# Fitting a nanobody to a charged helical surface

How can a binder bury greasy side chains without stranding the charged ones around them? That is the problem posed by this target, known as Coil containing protein. Its largely helical site mixes aromatic and aliphatic residues with lysines, arginines, acids and amides, and any polar group that loses its water needs a new partner.

Target sequence: MEILSEEVLKRLELAEICKIRKALNKFIARLRREFRKYQCNKVDEKYYKKHLWYSTVVDQHINHKLRHSA

Starting nanobody: QVQLVESGGGLVQAGGSLRLSCAASGFTITNSTVWWYRQAPGKEREWVAAILIFRGSTWYADSVKGRFTISRDNAKNTVYLQMNSLKPEDTAVYYCNVIDANRGSPDDQYWGQGTQVTVSA

In silico complex, binder last:
Amino acid sequence: MEILSEEVLKRLELAEICKIRKALNKFIARLRREFRKYQCNKVDEKYYKKHLWYSTVVDQHINHKLRHSA
Amino acid sequence: QVQLVESGGGLVQAGGSLRLSCAASGFTITNSTVWWYRQAPGKEREWVAAILIFRGSTWYADSVKGRFTISRDNAKNTVYLQMNSLKPEDTAVYYCNVIDANRGSPDDQYWGQGTQVTVSA
Repeated sequence: MEILSEEVLKRLELAEICKIRKALNKFIARLRREFRKYQCNKVDEKYYKKHLWYSTVVDQHINHKLRHSA
Repeated sequence: QVQLVESGGGLVQAGGSLRLSCAASGFTITNSTVWWYRQAPGKEREWVAAILIFRGSTWYADSVKGRFTISRDNAKNTVYLQMNSLKPEDTAVYYCNVIDANRGSPDDQYWGQGTQVTVSA
């Protein structure tokens, strides 16, 4: 899945970031199923960890926009 | 500087319980993904449990599901692994691994020194 930079995420509207989070959640659920089924050797462990890291970055930007939206 | 200190390992009989701790310093754990791994002598390291701390989401390897519980205490900047119904095959060195979302790269991973868990029959 494409990982957007924090600069791009800062410029997106909340609705657009929420769409990214929904798509990311589905993608992570697929990676988690494959990771559990085949252990980390069948799914690139770094690739899975990178998307988990990205999900926290996305959540932080959503929370920031919610705190600062009127 | 980031430091991770695991503790709570020891010798326990089969069917017993232990609680491992992973205490972090040098950063606030609230934006981290924390993984527990274990490695037995002569075997490859395997993951055991993980938590996305910001969201509170957890997941487990099939071999420990229903027996192990990962949790956090943000006030103590610590992640725990509660291990119940221990089996001899759970014998390993247990490591915590942290990826902090406030770092610019997921390749910046941190590892503790490990804590020995030994389960006797």

All structures and outcomes here are computed predictions, and none was measured. Residues are numbered sequentially along each chain, not by an antibody scheme. Each mutant is made from the best design so far, initially the starting nanobody, and compared with it.

## Mutant 1: Ile99 to Gln

The binder's Ile99, in CDR3, rests against target Lys49 and Trp53. With Gln here, would you expect a stronger or weaker binder?

Prediction: Much weaker. The mutant cannot be placed reliably on the target. A polar amide is probably a poor match for the tryptophan ring and the hydrocarbon stem of the lysine.

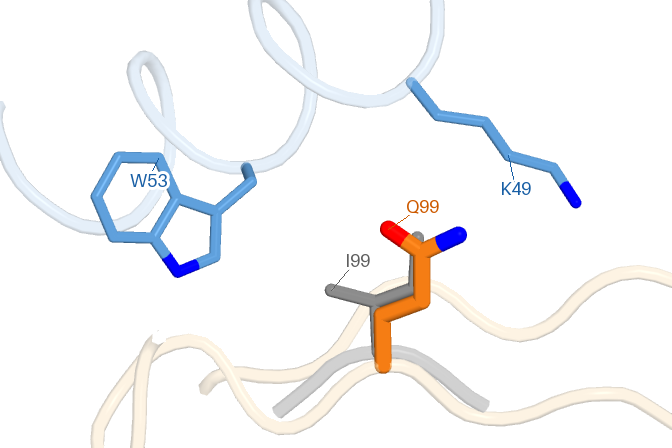
Ile99 to Gln, overlaid on the earlier pose, with the old side chain gray, the new one orange, and target Lys49 and Trp53 blue. Each close-up shows one of several predicted models, with close polar atoms joined by dashes; a bond that most other predictions lack is treated as absent in the text.

## Mutant 2: Ser105 to Arg

The binder's Ser105, in CDR3, only grazes target Trp53. How does predicted affinity change with Arg?

Prediction: Predicted affinity falls, and the binding geometry becomes uncertain. So slight an original contact explains little, although the loop may favor a small residue here.

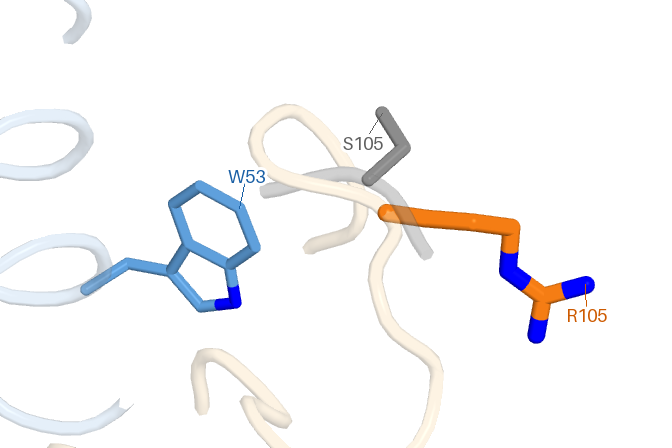
Ser105 to Arg beside target Trp53.

## Mutant 3: Arg55 to Phe

In CDR2, binder Arg55 forms a hydrogen bond to target Asn25 and a salt bridge with target Asp59. Is Phe bad news for predicted binding?

Prediction: Yes, very bad news. No dependable pose emerges, plausibly because a phenyl ring supplies neither a positive charge nor a hydrogen bond donor.

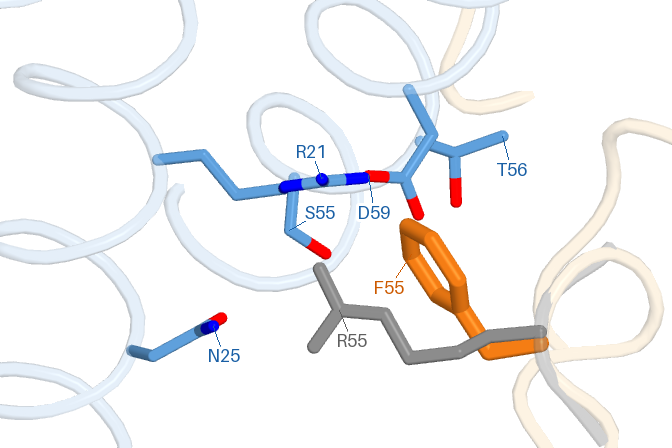
Arg55 to Phe, overlaid on the earlier pose, near target Asn25 and Asp59.

## Mutant 4: Trp35 to Lys

The binder's Trp35, in CDR1, nestles among target Phe35, Tyr48, Lys49 and Leu52. Would you expect Lys to make a stronger or weaker binder?

Prediction: Far weaker, with no clear docking arrangement. The mutation likely strips a broad ring from a hydrophobic patch while bringing a positive charge near target Lys49.

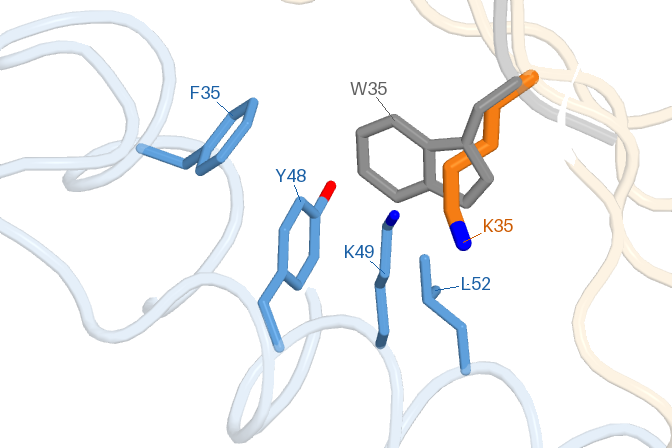
Trp35 to Lys, overlaid on the earlier pose, among target Phe35, Tyr48, Lys49 and Leu52.

## Mutant 5: Arg103 to Tyr

Binder Arg103, in CDR3, makes only glancing contact with target Trp53. What happens to predicted affinity with Tyr?

Prediction: It falls sharply, and the mutant has no trustworthy pose. The marginal contact of the original arginine does not account for so large a loss.

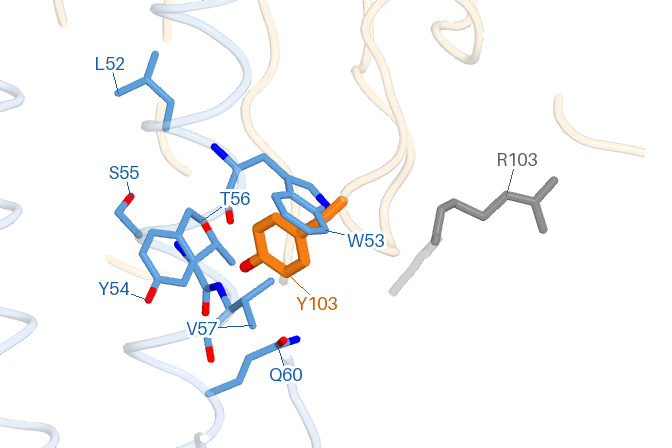
Arg103 to Tyr, overlaid on the earlier pose, near target Trp53, Val57 and Gln60.

## Mutant 6: Ser105 to Met

Binder Ser105 sits at the fringe of target Trp53. Is Met bad news for modelled binding?

Prediction: Yes, and the loss is large. The complex is too uncertain to assign contacts. Since charged Arg and neutral Met both fare poorly, size or loop shape may matter more than charge.

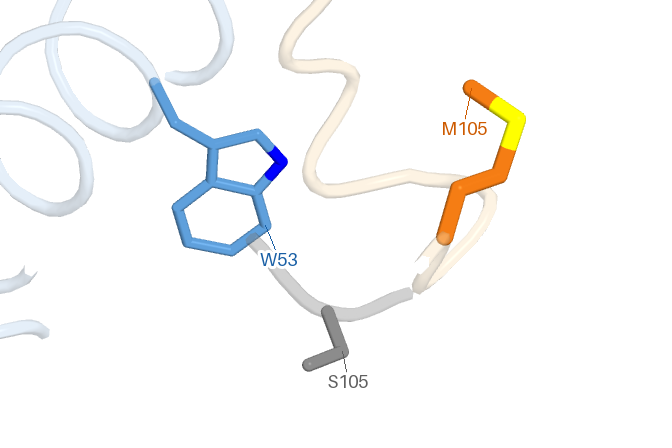
Ser105 to Met, overlaid on the earlier pose, beside target Trp53.

## Mutant 7: Asn31 to Leu

In CDR1, binder Asn31 lies against target Gln60 and hydrogen bonds to it. With Leu, is the predicted binder stronger or weaker?

Prediction: Weaker, and its placement is unresolved. Leucine is similar in size but has no polar side-chain atoms, suggesting that hydrogen bonding matters here.

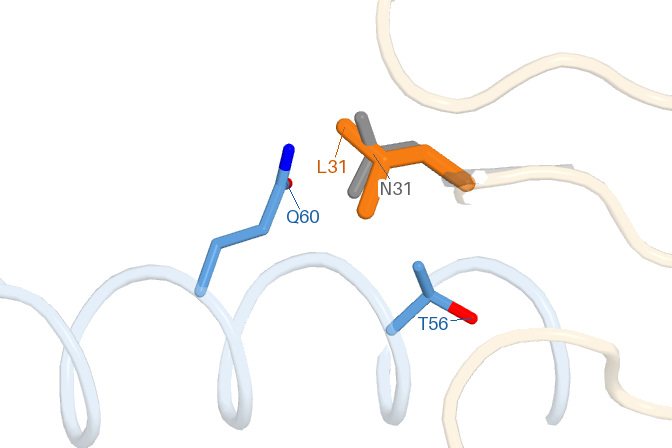
Asn31 to Leu with target Thr56 and Gln60.

## Mutant 8: Arg55 to Ile

Binder Arg55 links target Asn25 and Asp59. How would you describe the change in predicted affinity with Ile?

Prediction: It falls, and no convincing pose is found. A short, branched hydrocarbon presumably cannot replace either of arginine's polar interactions.

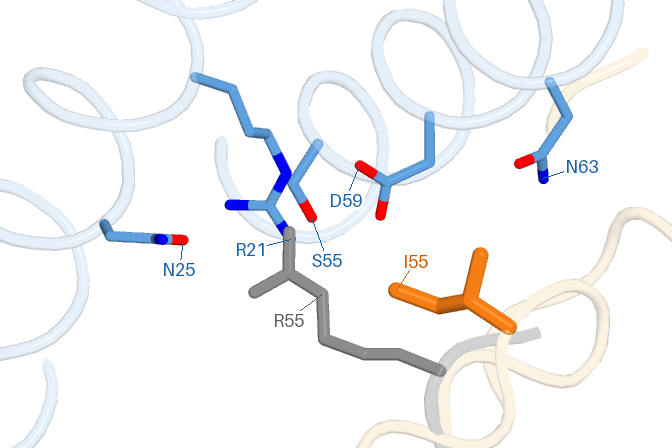
Arg55 to Ile near target Arg21, Asn25 and Asp59.

## Mutant 9: Arg55 to Tyr

Is it bad news for predicted binding if Tyr replaces binder Arg55, the partner of target Asn25 and Asp59?

Prediction: Yes, very bad news, again without a reliable pose. Tyrosine can form hydrogen bonds, so the missing charge or the shape of the ring may be responsible.

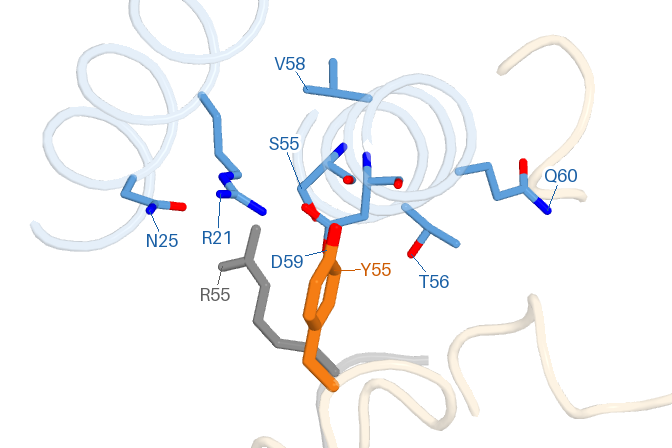
Arg55 to Tyr, overlaid on the earlier pose, near target Asn25 and Asp59.

## Mutant 10: Asn97 to Ser

Binder Asn97, in CDR3, accepts a hydrogen bond from target Lys49. Would you expect a stronger or weaker binder with Ser?

Prediction: Much weaker. The new contacts cannot be read with confidence, but serine may be too short to reach the lysine's amino group.

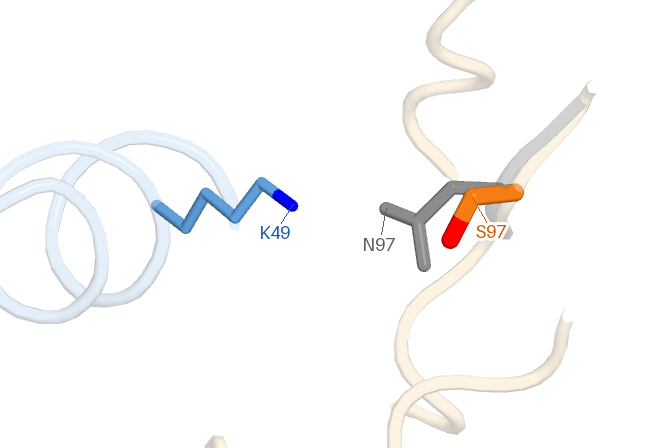
Asn97 to Ser, overlaid on the earlier pose, beside target Lys49.

## Mutant 11: Ile99 to Pro

Binder Ile99 presses against target Lys49 and Trp53. How does predicted affinity respond to Pro?

Prediction: It drops steeply, leaving the orientation in doubt. Proline restricts the backbone and removes its amide hydrogen, which could distort CDR3 as well as reduce packing.

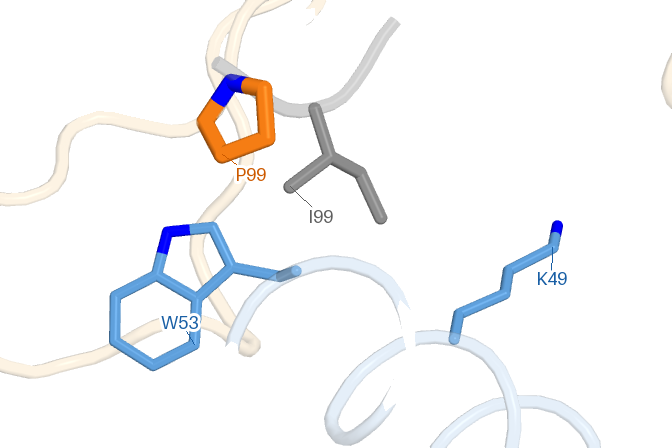
Ile99 to Pro with target Lys49 and Trp53.

## Mutant 12: Trp59 to Asp

Binder Trp59, in CDR2, contacts target Arg32, Tyr48 and Leu52, with a hydrogen bond to that tyrosine. Is Asp bad news for predicted binding?

Prediction: No, it is good news, and the mutation is carried forward. Binder Asp59 still touches target Arg32 and forms salt bridges with both it and target Arg36. Matching these positive charges apparently outweighs the loss of the ring's contacts.

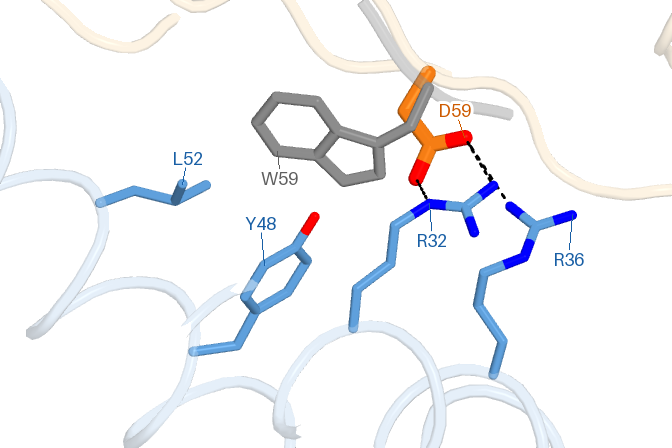
Trp59 to Asp among target Arg32, Arg36, Tyr48 and Leu52.

## Mutant 13: Thr33 to Leu

Binder Thr33, in CDR1, just brushes target Leu52 and Trp53. If it becomes Leu, would you expect a stronger or weaker binder?

Prediction: Stronger, so Leu33 joins Asp59 in the best design so far. The leucine settles against target Lys49 and Leu52, while binder Phe54 gains contact with target Gln60. The longer nonpolar side chain probably fills space that threonine leaves open.

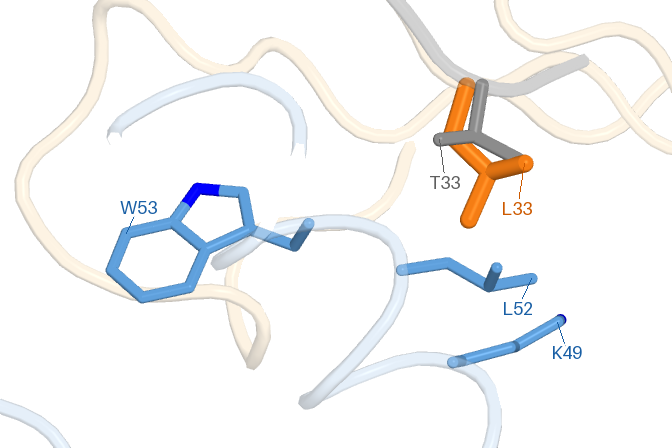
Thr33 to Leu with target Lys49, Leu52 and Trp53.

## Mutant 14: Arg55 to Tyr

In this updated design, binder Arg55 still pairs with target Asn25 and Asp59. What does Tyr now do to predicted affinity?

Prediction: Predicted affinity falls. Tyr55 finds no lasting partner, binder Asn31 loses its hold on target Gln60, and binder Trp35 parts from target Leu52. The arginine may therefore help position other parts of the interface.

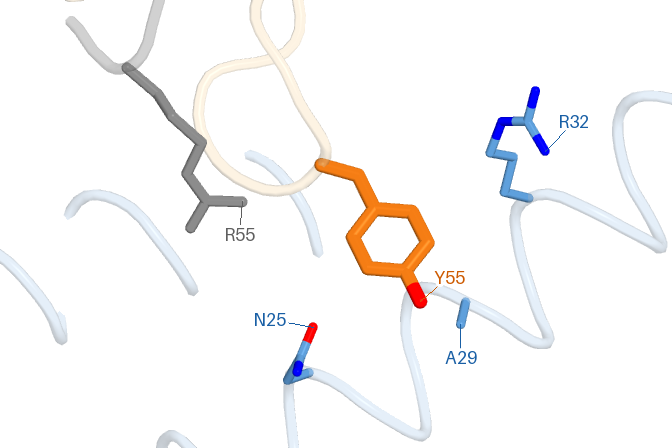
Arg55 to Tyr, with the old binder overlaid on the new pose, near target Asn25, Ala29 and Arg32.

## Mutant 15: Ser57 to Thr, Asp107 to Glu, Gln109 to Glu

Binder Ser57, in CDR2, has no consistent target contact. In CDR3, Asp107 forms a salt bridge with target Lys46, and Gln109 skims target Lys49. Are these three mutations bad news for predicted binding?

Prediction: No, neither good nor bad, and none is kept. Glu109 gains a salt bridge to target Lys49, but neither Glu107 nor Thr57 holds a contact, and binder Asp59 loses its packing against target Arg32. Trading one salt bridge for another may roughly cancel out.

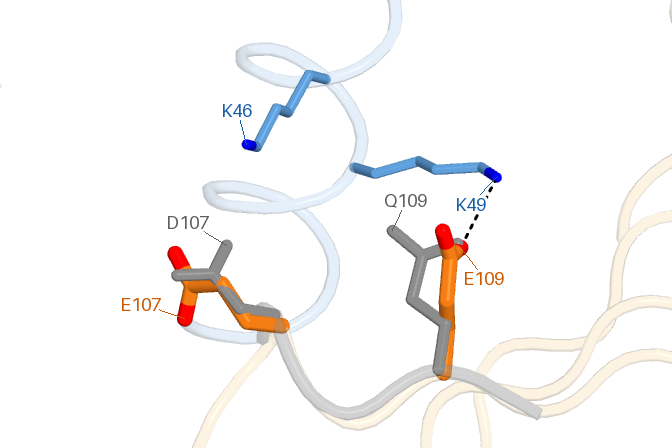
Gln109 to Glu and Asp107 to Glu with target Lys46 and Lys49.

## Mutant 16: Leu52 to Phe

The binder's Leu52, in CDR2, meets the target's own Leu52. Would you predict a stronger or weaker binder with Phe?

Prediction: Weaker. Phe52 keeps that contact and binder Phe54 gains one with target Thr56, but binder Asp59 no longer lies snugly against target Arg32. The larger ring may nudge its neighbors, though the contacts give no clear explanation.

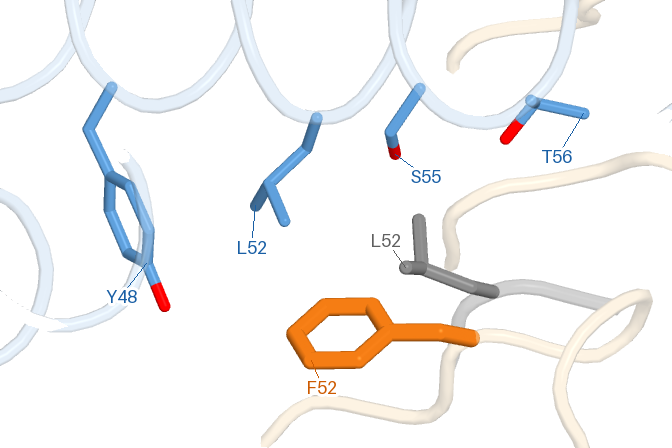
Binder Leu52 to Phe near target Tyr48, Leu52 and Thr56.

## Mutant 17: Asn31 to Ile, Ile99 to Ala, Arg103 to Gln

Binder Asn31 hydrogen bonds to target Gln60, binder Ile99 leans on target Lys49 and Trp53, and binder Arg103 grazes that tryptophan. How does predicted affinity change with all three mutations?

Prediction: It falls. Ile31 touches target Gln60 without a hydrogen bond, while Ala99 and Gln103 scarcely reach target Trp53. Binder Asp100 gains a backbone hydrogen bond to that tryptophan, but binder Asn102 loses its bond to target Gln60. Thinner packing and lost polar contacts are both plausible causes, and no single mutation can be blamed.

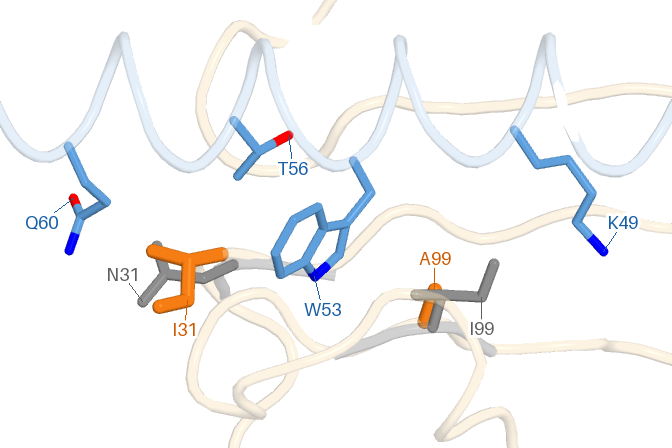
Asn31 to Ile and Ile99 to Ala with target Lys49, Trp53 and Gln60.

## Mutant 18: Phe54 to Ser, Asp59 to Trp, Ile99 to Leu

Binder Phe54, in CDR2, covers target Asp59, Gln60 and Asn63. The binder's Asp59 pairs with target Arg32 and Arg36, and binder Ile99 touches target Lys49 and Trp53. Is this combination bad news for predicted binding?

Prediction: Yes, very bad news, and no credible pose results. Giving up an aromatic contact and the salt bridges together is probably costly, but the individual effects cannot be separated.

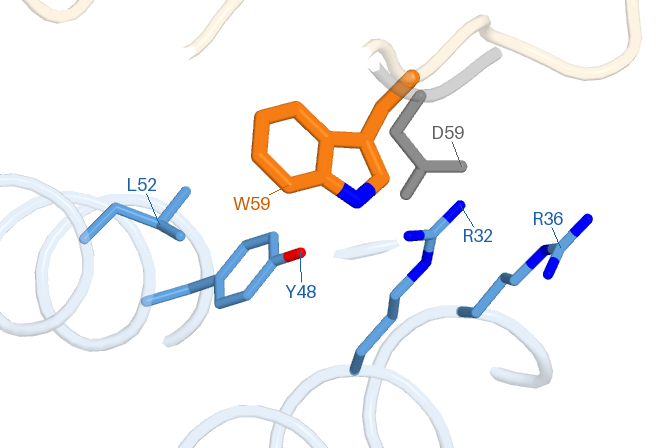
Binder Asp59 to Trp among target Arg32, Arg36, Tyr48 and Leu52.

## Mutant 19: Asn31 to Tyr, Ile99 to Leu, Arg103 to Leu

Binder Asn31 bonds to target Gln60, binder Ile99 sits against target Lys49 and Trp53, and binder Arg103 lightly touches that tryptophan. With these three mutations, would you expect a stronger or weaker binder?

Prediction: Stronger, and all three are kept. Tyr31 lies along target Asp59 and Gln60, hydrogen bonds to target Asn63 and makes a backbone hydrogen bond to target Thr56. Leu99 preserves isoleucine's contacts, while Leu103 has no stable partner. Binder Asp100 gains a backbone hydrogen bond to target Trp53 and binder Ala101 reaches target Val57, though binder Phe54 leaves target Gln60. Tyrosine's blend of packing and polarity may contribute, but the gain belongs to the combination.

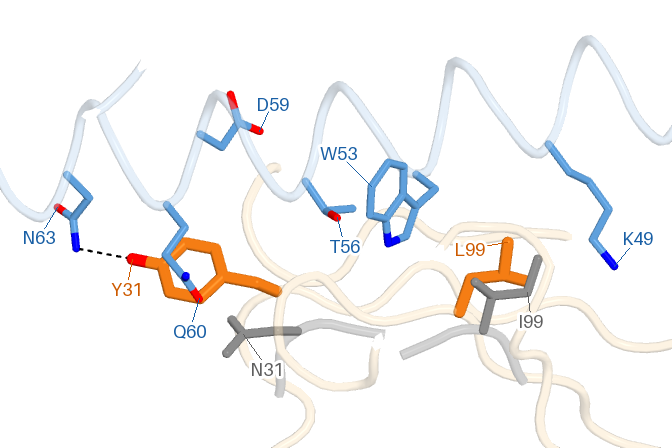
Asn31 to Tyr and Ile99 to Leu with target Lys49, Trp53, Thr56, Asp59, Gln60 and Asn63.

## What the predictions favor

The best design overall is mutant 19, which is predicted to bind far better than the starting nanobody. It carries Asn31 to Tyr, Thr33 to Leu, Trp59 to Asp, Ile99 to Leu and Arg103 to Leu.

Final sequence: QVQLVESGGGLVQAGGSLRLSCAASGFTITYSLVWWYRQAPGKEREWVAAILIFRGSTDYADSVKGRFTISRDNAKNTVYLQMNSLKPEDTAVYYCNVLDANLGSPDDQYWGQGTQVTVSA

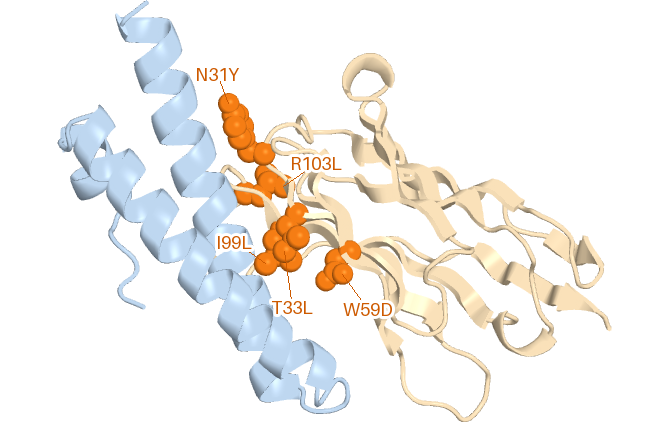
The final complex, with the target pale blue, the binder pale orange and the side chains that differ from the start as orange spheres.

The predictions favor a hydrophobic center, with binder Trp35, Leu33 and Ile or Leu at position 99 covering the patch formed by target Phe35, Tyr48, Lys49, Leu52 and Trp53. The charged tip of that lysine is met by hydrogen bonds with binder Tyr37, Asn97 and Gln109.

Around this center, they favor complementary charges: binder Arg55 opposite target Asp59, binder Asp59 opposite target Arg32 and Arg36, and binder Asp62 also pairing with target Arg36. Near target Gln60 and Asn63, binder position 31 appears to suit a side chain that can hydrogen bond, with binder Phe54 supplying further packing.

The binder changes to avoid, by these predictions, are uncharged replacements for Arg55, Lys at 35, Gln or Pro at 99, Ser at 97, Phe at 52 and purely aliphatic residues at 31. Long side chains at 105 and Tyr at 103 are also disfavored, so a position that makes little contact is not necessarily free to change.